The target is a nucleoside deaminase from Terrabacter.

Target sequence: MTVKPSAGSDSDRDMLAVALDEARAGLAEGGIPIGGALFAADGTLLGRGRNRRVQEDDPSIHGETDAFRKAGRQRSYRGTTMVTTLSPCWYCSGLIRQFGISRLVIGESRTFTGGHDWLADDAGVEVVLLDDPDCVRMMTDFIAARPDLWNEDIGVD

Starting nanobody, numbered sequentially along the chain: QVQLQESGGGLVQAGGSLRLSCAASGRIALISALGWFRQAPGKEREFVAAIILANGRTKYVDSVKGRFTISRDNSKNTVYLEMNSLKPEDTAVYYCGAQRPNLDDEIYEDEFEYWGQGTQVTVSS

Computed backbone of the complex, before any changes:
């Protein structure tokens, strides 16, 4: 079943703003502008990160994985929210499922659609797709300017 | 959109102790650190101590190191300032402040943007 856009809560938008700041920092560094953040159940920011394929010469560092590692070791991820500017790819979706992250807030899924429907349908993750126009514009402009870099990151020729 | 409520101030003799509390409510995703500033009459507000909510890292002004301890209640968005060995020079209105998230995950004294009403601490000689 396809997750549909919704307005989300004020808190969801505050979380997205954190991830969007990371994405913008990544873009300014010459990287792929995808940001992420992990929040505790009480709304406390645990960690934030961005795609660092270019910056660290490491294609395994996505916004979600960078935020997850920056959050440090948690006893449990139950009740946490992962927020990302773009629908999580397959292995980031696997990370969300593996550790029982309860909520996923997504800036947009127009430029890329990964595993968020699978998370909602099969893992019981509460998925909020904000369809944020700033997130969409940023990725659309990036893909137009650097299609080779984007294709490399999503494994297409 | 973030509300900060201080408590625990009062009158105490020199050498005594007080514990201040600051409870944060509202849009908690807008903050990354909570801290304490103080303002004596006729002086500018000065930084005292702060704690990063995500990782518990702290920062103190030199004049309170070893005497004051800032901590966080993990089950609530509340921070405490334990003030020991109080001196008359510590007399001030103590304000709870909150810093917005930043890319460095650091405490920057000039980036505190949300403030409580303040609580009076008076240390008598």
């Amino acid at each position: 079943m396809t997750v549909k856009p919704s307005a989300g809560s004020d808190s969801d938008r505050d979380m997205l703003a954190v991830a969007l700041d990371e994405a913008r920092a990544g873009l300014a560094e010459g990287g792929i502008p995808i940001g992420g953040a992990l929040f505790a159940a009480d709304g406390t920011l645990l960690g934030r990160g961005r795609n660092r394929r270019v910056q660290e010469d490491d294609p395994s560092i996505h916004g979600e994985t960078d935020a997850f590692r920056k959050a440090g070791r948690q006893r449990s991820y139950r009740g946490t929210t992962m927020v990302t500017t773009l629908s999580p790819c397959w292995y980031c979706s696997g990370l969300i499922r593996q550790f029982g992250i309860s909520r996923l807030v997504i800036g947009e899924s127009r430029t890329f659609t990964g595993g968020h429907d699978w998370l909602a349908d099969d893992a019981g993750v509460e998925v909020v797709l904000l369809d944020d126009p700033d997130c969409v514009r940023m990725m659309t402009d990036f893909i137009a300017a650097r299609p080779d870099l984007w294709n490399e990151d999503i494994g297409v020729d | 959109q973030v509300q900060l409520q201080e408590s625990g101030g009062g009158l105490v003799q020199a050498g005594g102790s007080l514990r201040l509390s600051c409870a944060a409510s509202g849009r908690i995703a807008l903050i990354s650190a909570l801290g304490w500033f103080r303002q004596a009459p006729g002086k500018e507000r000065e930084f005292v101590a702060a704690i990063i909510l995500a990782n518990g890292r702290t920062k103190y002004v030199d004049s309170v190191k070893g005497r004051f301890t800032i901590s966080r209640d993990n089950s609530k968005n509340t921070v405490y300032l334990e003030m020991n060995s109080l001196k008359p020079e510590d007399t001030a209105v103590y304000y709870c402040g909150a810093q917005r998230p930043n890319l460095d995950d650091e405490i920057y004294e000039d980036e505190f943007e949300y403030w409580g009403q303040g609580t009076q601490v008076t240390v008598s000689s």

Every structure described here, and every gain, loss or lack of change, is a computed estimate and not a measurement.

The first variant, Leu30→Phe/Asn102→Lys/Asp105→Asn, is expected to be a weaker binder than the starting nanobody. It enlarges a hydrophobic side chain in CDR1 and makes CDR3 more positive. Neither design has a reliably modelled position on the target, so contacts cannot explain the difference.

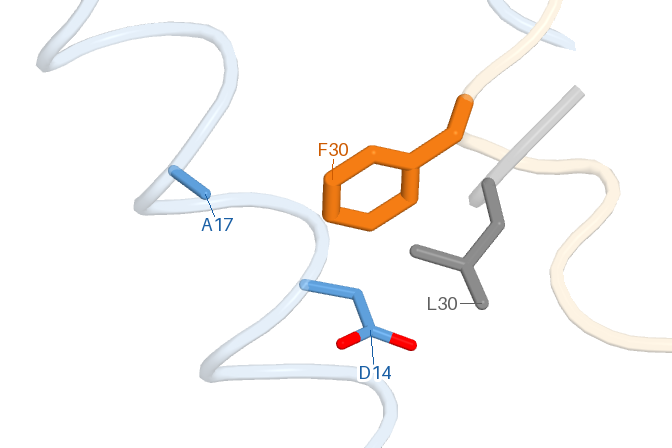
Leu30→Phe near target Asp14 and Ala17, with the old side chain in gray, the new one in orange and target residues in blue. These views use one predicted model apiece and draw its polar contacts as dashes; only those that persist from model to model count as bonds in the text.

Leu30→Arg, also made from the starting nanobody, is expected to help greatly. A well-defined complex now emerges, with this CDR1 arginine packed against Asp14 on a target helix. No salt bridge is modelled between them, but a long, positive side chain plausibly suits this acidic surface better than leucine does. This becomes the best design so far.

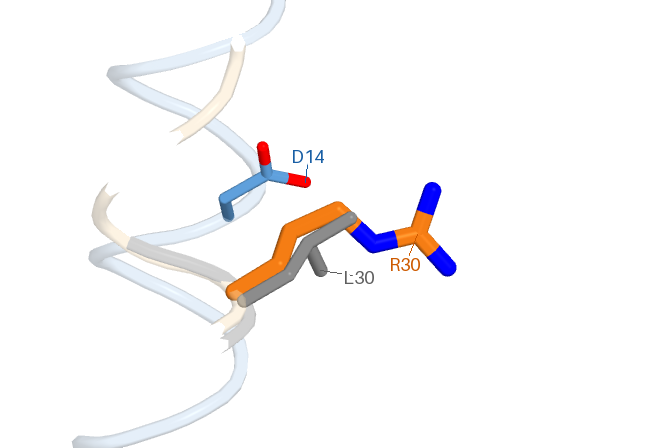
Leu30→Arg beside target Asp14.

In CDR3, Leu103→Asn is expected to hurt badly. The leucine lies against Asp21, Glu22 and Ala25, farther along the same target helix, and with asparagine the model no longer settles on a binding position. Even acidic residues have nonpolar carbons to pack against, and the shorter, polar asparagine probably covers these and the alanine poorly. Leu103 stays.

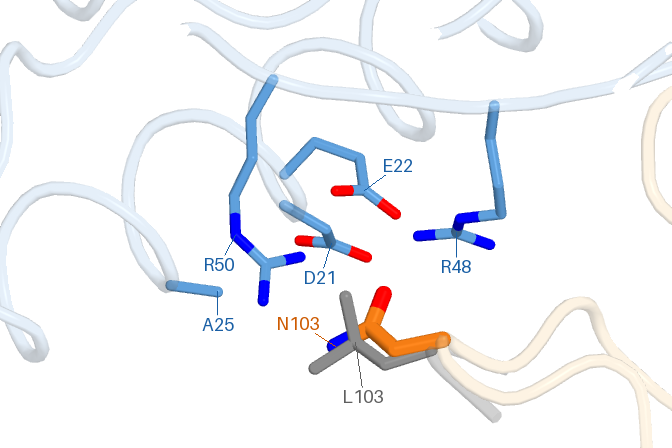
Leu103→Asn, overlaid on the earlier design's pose, with target Asp21, Glu22 and Ala25.

Arg27→Leu/Ala54→Ser/Leu103→Lys is expected to give a much weaker binder, with no dependable placement on the target. It removes the salt bridges from CDR1 Arg27 to target Asp10 and Asp14, adds a hydroxyl where CDR2 Ala54 meets target Leu46, and replaces the CDR3 leucine. Lysine might seem a good partner for target Asp21 and Glu22, but any benefit is hidden in this combination, which is discarded.

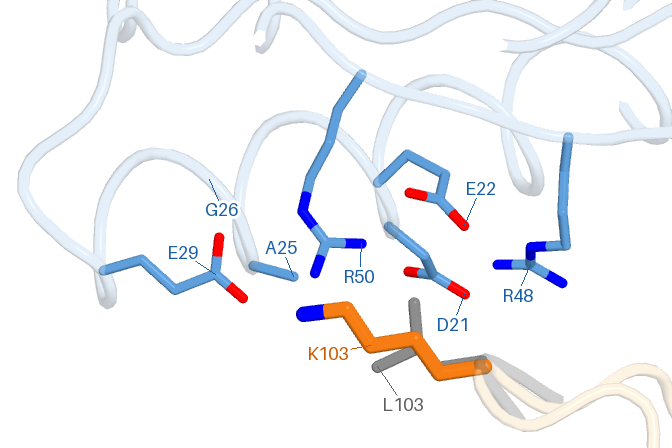
Leu103→Lys, overlaid on the earlier design's pose, with target Asp21, Glu22, Ala25 and Glu29.

The CDR3 pair Pro101→Val/Leu103→Ser is expected to hurt severely. Pro101 rests on target Val18, and its ring also restrains the loop's backbone. Valine keeps the hydrophobic character without that restraint, while serine removes most of the side chain at 103. Either could explain why the complex becomes uncertain, and neither is kept.

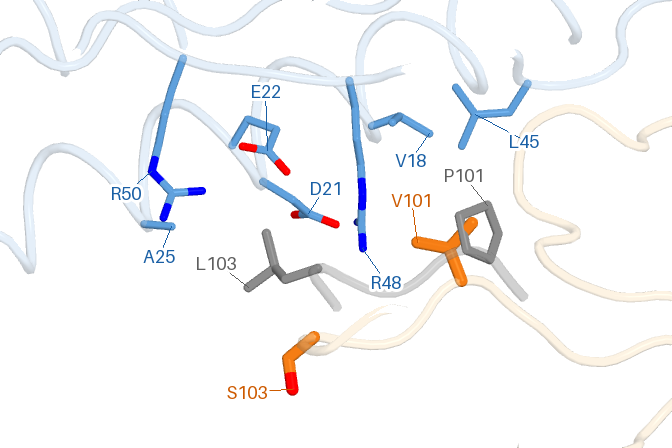
Pro101→Val/Leu103→Ser with target Val18, Asp21, Glu22 and Ala25.

With Arg27→Thr/Asn102→Thr, the nanobody is expected to be a far weaker binder, and its position is again unresolved. Threonine at 27 has neither the reach nor the charge to pair with target Asp10 and Asp14. Asn102 in CDR3 hydrogen-bonds to target Arg48 through its backbone, which threonine could in principle also do. The lost arginine is thus the likelier cause, although the substitutions are not tested separately. Both are dropped.

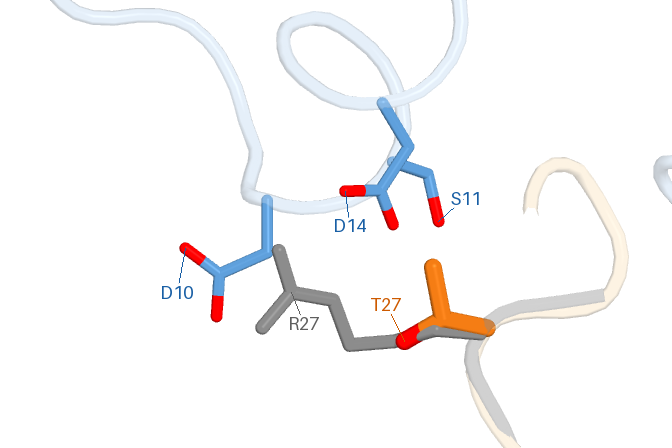
Arg27→Thr, overlaid on the earlier design's pose, with target Asp10, Ser11 and Asp14.

Leu103→Trp is expected to hurt greatly. Tryptophan offers more nonpolar surface than leucine, yet the packing on target Asp21, Glu22 and Ala25 gives way to an ill-defined complex. Together with the asparagine result, this suggests that the site selects for size and shape as well as hydrophobicity. The Leu30→Arg variant remains the best design so far.

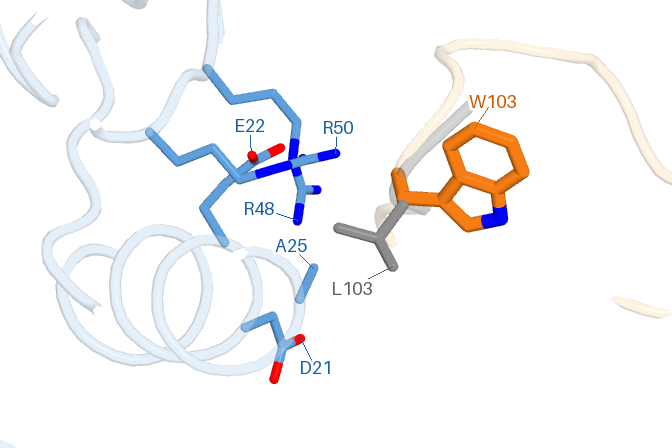
Leu103→Trp, overlaid on the earlier design's pose, with target Asp21, Glu22, Ala25, Arg48 and Arg50.

Ser32→Ala/Gly56→Arg/Asp104→Glu, with one substitution in each CDR, is expected to help. None of these positions holds a lasting contact with the target, before or after. Elsewhere, binder Ala29 leaves target Asp14 and forms a backbone-to-backbone hydrogen bond with Gly43, while framework Arg72 gains a hydrogen bond to target Thr44. The effect seems indirect, perhaps a shift in how the nanobody sits against this target loop, and no single substitution can take the credit. All three are carried forward.

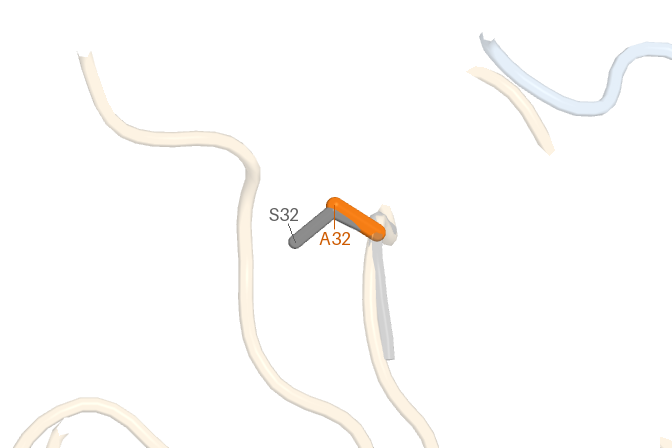
Ser32→Ala, with no target residue near enough to be drawn.

Ile28→Gln/Ala54→Met/Leu103→Trp is expected to be a much weaker binder than this updated design. It puts a polar group where CDR1 Ile28 packs on target Gly43 and lengthens the side chain facing target Leu46. No reliable complex results. The tryptophan was damaging alone, so little can be inferred about the other substitutions, and the variant is set aside.

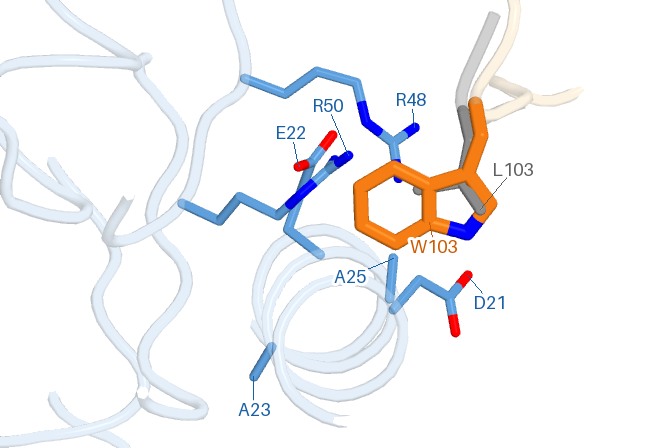
Leu103→Trp, overlaid on the earlier design's pose, with target Asp21, Glu22, Ala23 and Ala25.

The all-aliphatic Ile28→Val/Ala54→Leu is expected to hurt considerably. Val28 still packs on target Gly43, Leu54 reaches both Leu45 and Leu46, and target Arg48 gains a hydrogen bond from the backbone of binder Leu103 and a salt bridge from binder Asp105. However, the Ala29–Gly43 and Arg72–Thr44 hydrogen bonds disappear, as does the packing of binder Pro101 on target Leu45. The bulkier residue at 54 may push the nanobody off the target loop, though the valine could contribute too. New contacts need not repay those they displace, and the pair is not kept.

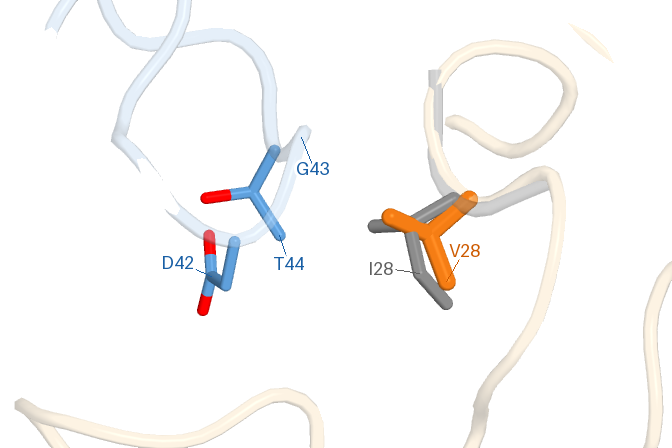
Ile28→Val with target Asp42, Gly43 and Thr44.

Ala29→Ser, in CDR1, is expected to give a weaker binder. The alanine packs on target Phe39 and makes the backbone hydrogen bond to Gly43. Serine keeps the Phe39 contact and both packs on and hydrogen-bonds to target Asp14, while binder Arg27 gains a hydrogen bond to the backbone of target Asp10. The bond to Gly43 is lost, however. The hydroxyl may draw CDR1 toward the helix, and it pays a cost for shedding water beside an aromatic ring. Alanine is retained.

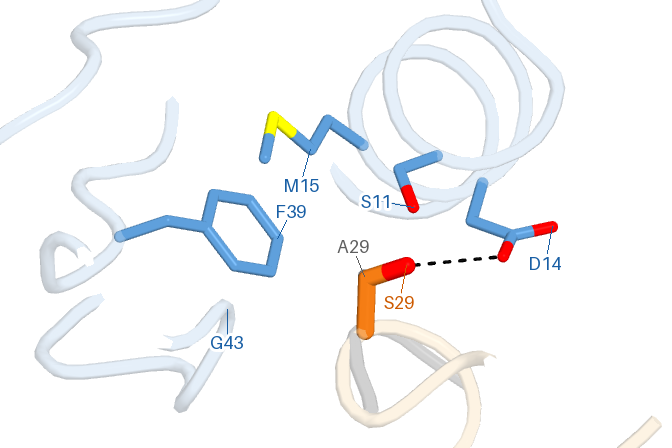
Ala29→Ser with target Asp14, Met15, Phe39 and Gly43.

Arg30→Leu/Pro101→Val/Leu103→Ser is expected to hurt heavily. It withdraws the basic residue from target Asp14, the proline from Val18 and Leu45, and the leucine from Asp21, Glu22 and Ala25. The model finds no convincing placement, as happened both with Leu30 in the starting nanobody and with this CDR3 pair earlier. The best design so far is unchanged.

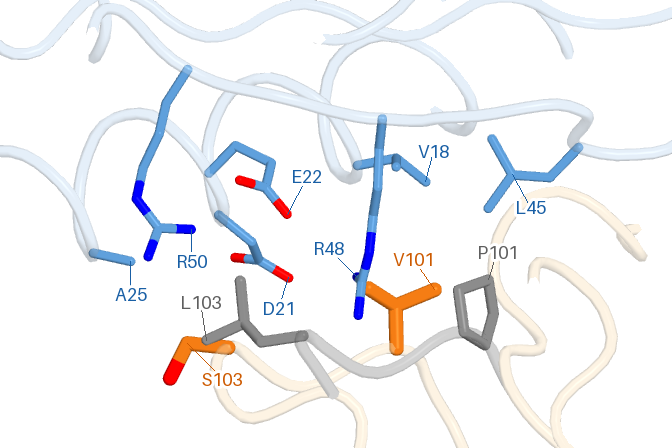
Pro101→Val/Leu103→Ser with target Val18, Asp21, Glu22, Ala25 and Leu45.

For Ile28→Gln/Pro101→Lys, the expectation is a far weaker binder. Both substitutions exchange nonpolar packing for flexible, polar side chains, one at target Gly43 and the other at Val18 and Leu45. A charge is probably unwelcome between those two hydrophobic residues, but either change could account for the loss of a defined complex. Neither goes forward.

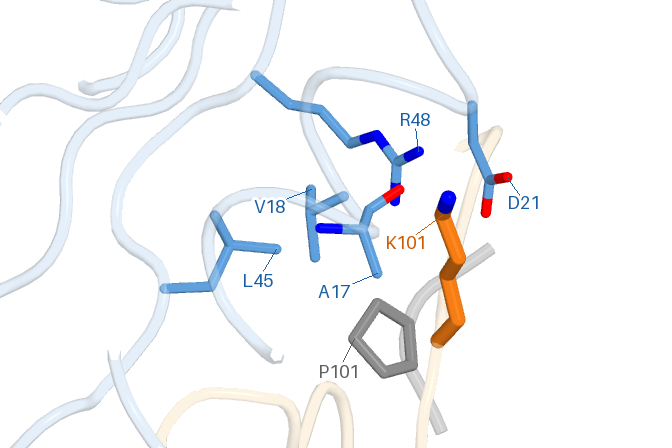
Pro101→Lys, overlaid on the earlier design's pose, with target Val18, Asp21, Leu45 and Arg48.

Arg27→Pro/Ala54→Trp/Pro101→Trp is expected to hurt greatly. Proline cannot form salt bridges with target Asp10 and Asp14, and large aromatic rings replace the compact residues that meet target Leu46, Val18 and Leu45. Lost charge pairing and crowding are both plausible reasons why the nanobody can no longer be placed reliably. The variant is discarded.

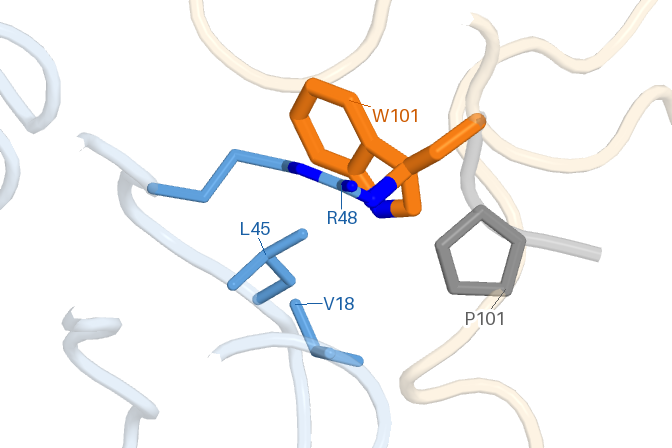
Pro101→Trp with target Val18, Leu45 and Arg48.

Arg30→Lys/Ala54→Gly is expected to be a stronger binder than the best design so far. Lysine preserves the positive charge and the packing on target Asp14. Glycine gives up alanine's packing on target Leu46 and only grazes Thr44, Leu45 and Leu46, while framework Asn77 loses a hydrogen bond to target Asp42. These contacts do not explain the gain. Extra room or flexibility in CDR2 may matter, but the lysine could equally be responsible. Both substitutions are kept.

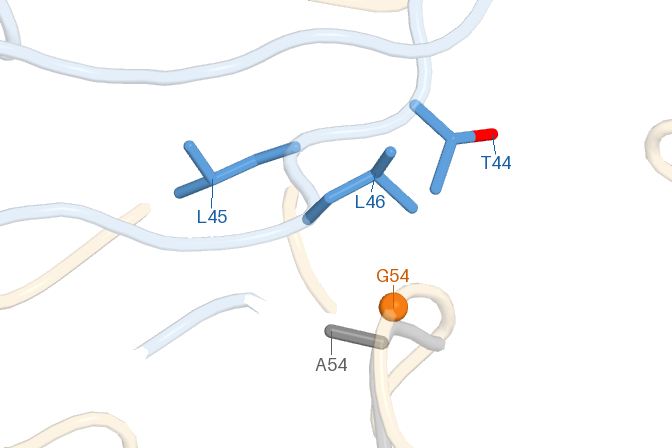
Ala54→Gly with target Thr44, Leu45 and Leu46.

This last variant is the best overall. It carries Leu30→Lys/Ser32→Ala/Ala54→Gly/Gly56→Arg/Asp104→Glu relative to the starting nanobody, has a confidently modelled interface, and is expected to be a much stronger binder.

Final sequence: QVQLQESGGGLVQAGGSLRLSCAASGRIAKIAALGWFRQAPGKEREFVAAIILGNRRTKYVDSVKGRFTISRDNSKNTVYLEMNSLKPEDTAVYYCGAQRPNLEDEIYEDEFEYWGQGTQVTVSS

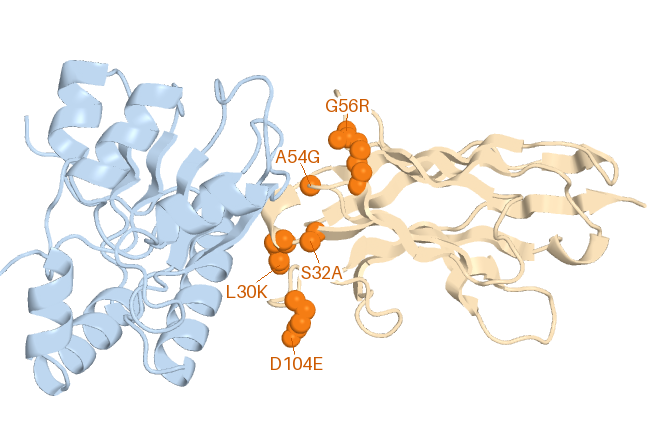
The final complex, with the target in pale blue, the nanobody in pale orange and side chains that differ from the start as orange spheres.

Against this target, the predictions favor positive side chains in CDR1 facing the acidic end of the helix: Arg27 for salt bridges to Asp10 and Asp14, and lysine or arginine at 30 beside Asp14. Between them, nonpolar Ile28 and small Ala29 pack on target Gly43 and Phe39. The framework holds the target loop, with Arg72 forming a salt bridge to Asp42 and both Arg72 and Asn77 hydrogen-bonding to Thr44. In CDR3, the favored arrangement is a compact Pro101 on target Val18 and Leu45, the Asn102 backbone bonded to Arg48, and a medium-sized aliphatic Leu103 on Asp21, Glu22 and Ala25.

Single substitutions argue against leucine at 30, serine at 29, and asparagine or tryptophan at 103. Combined substitutions suggest, less firmly, keeping Arg27, Ile28 and Pro101 and avoiding anything larger than alanine at 54. Added bulk or extra hydrogen bonds are not favored when they come at the expense of this fit.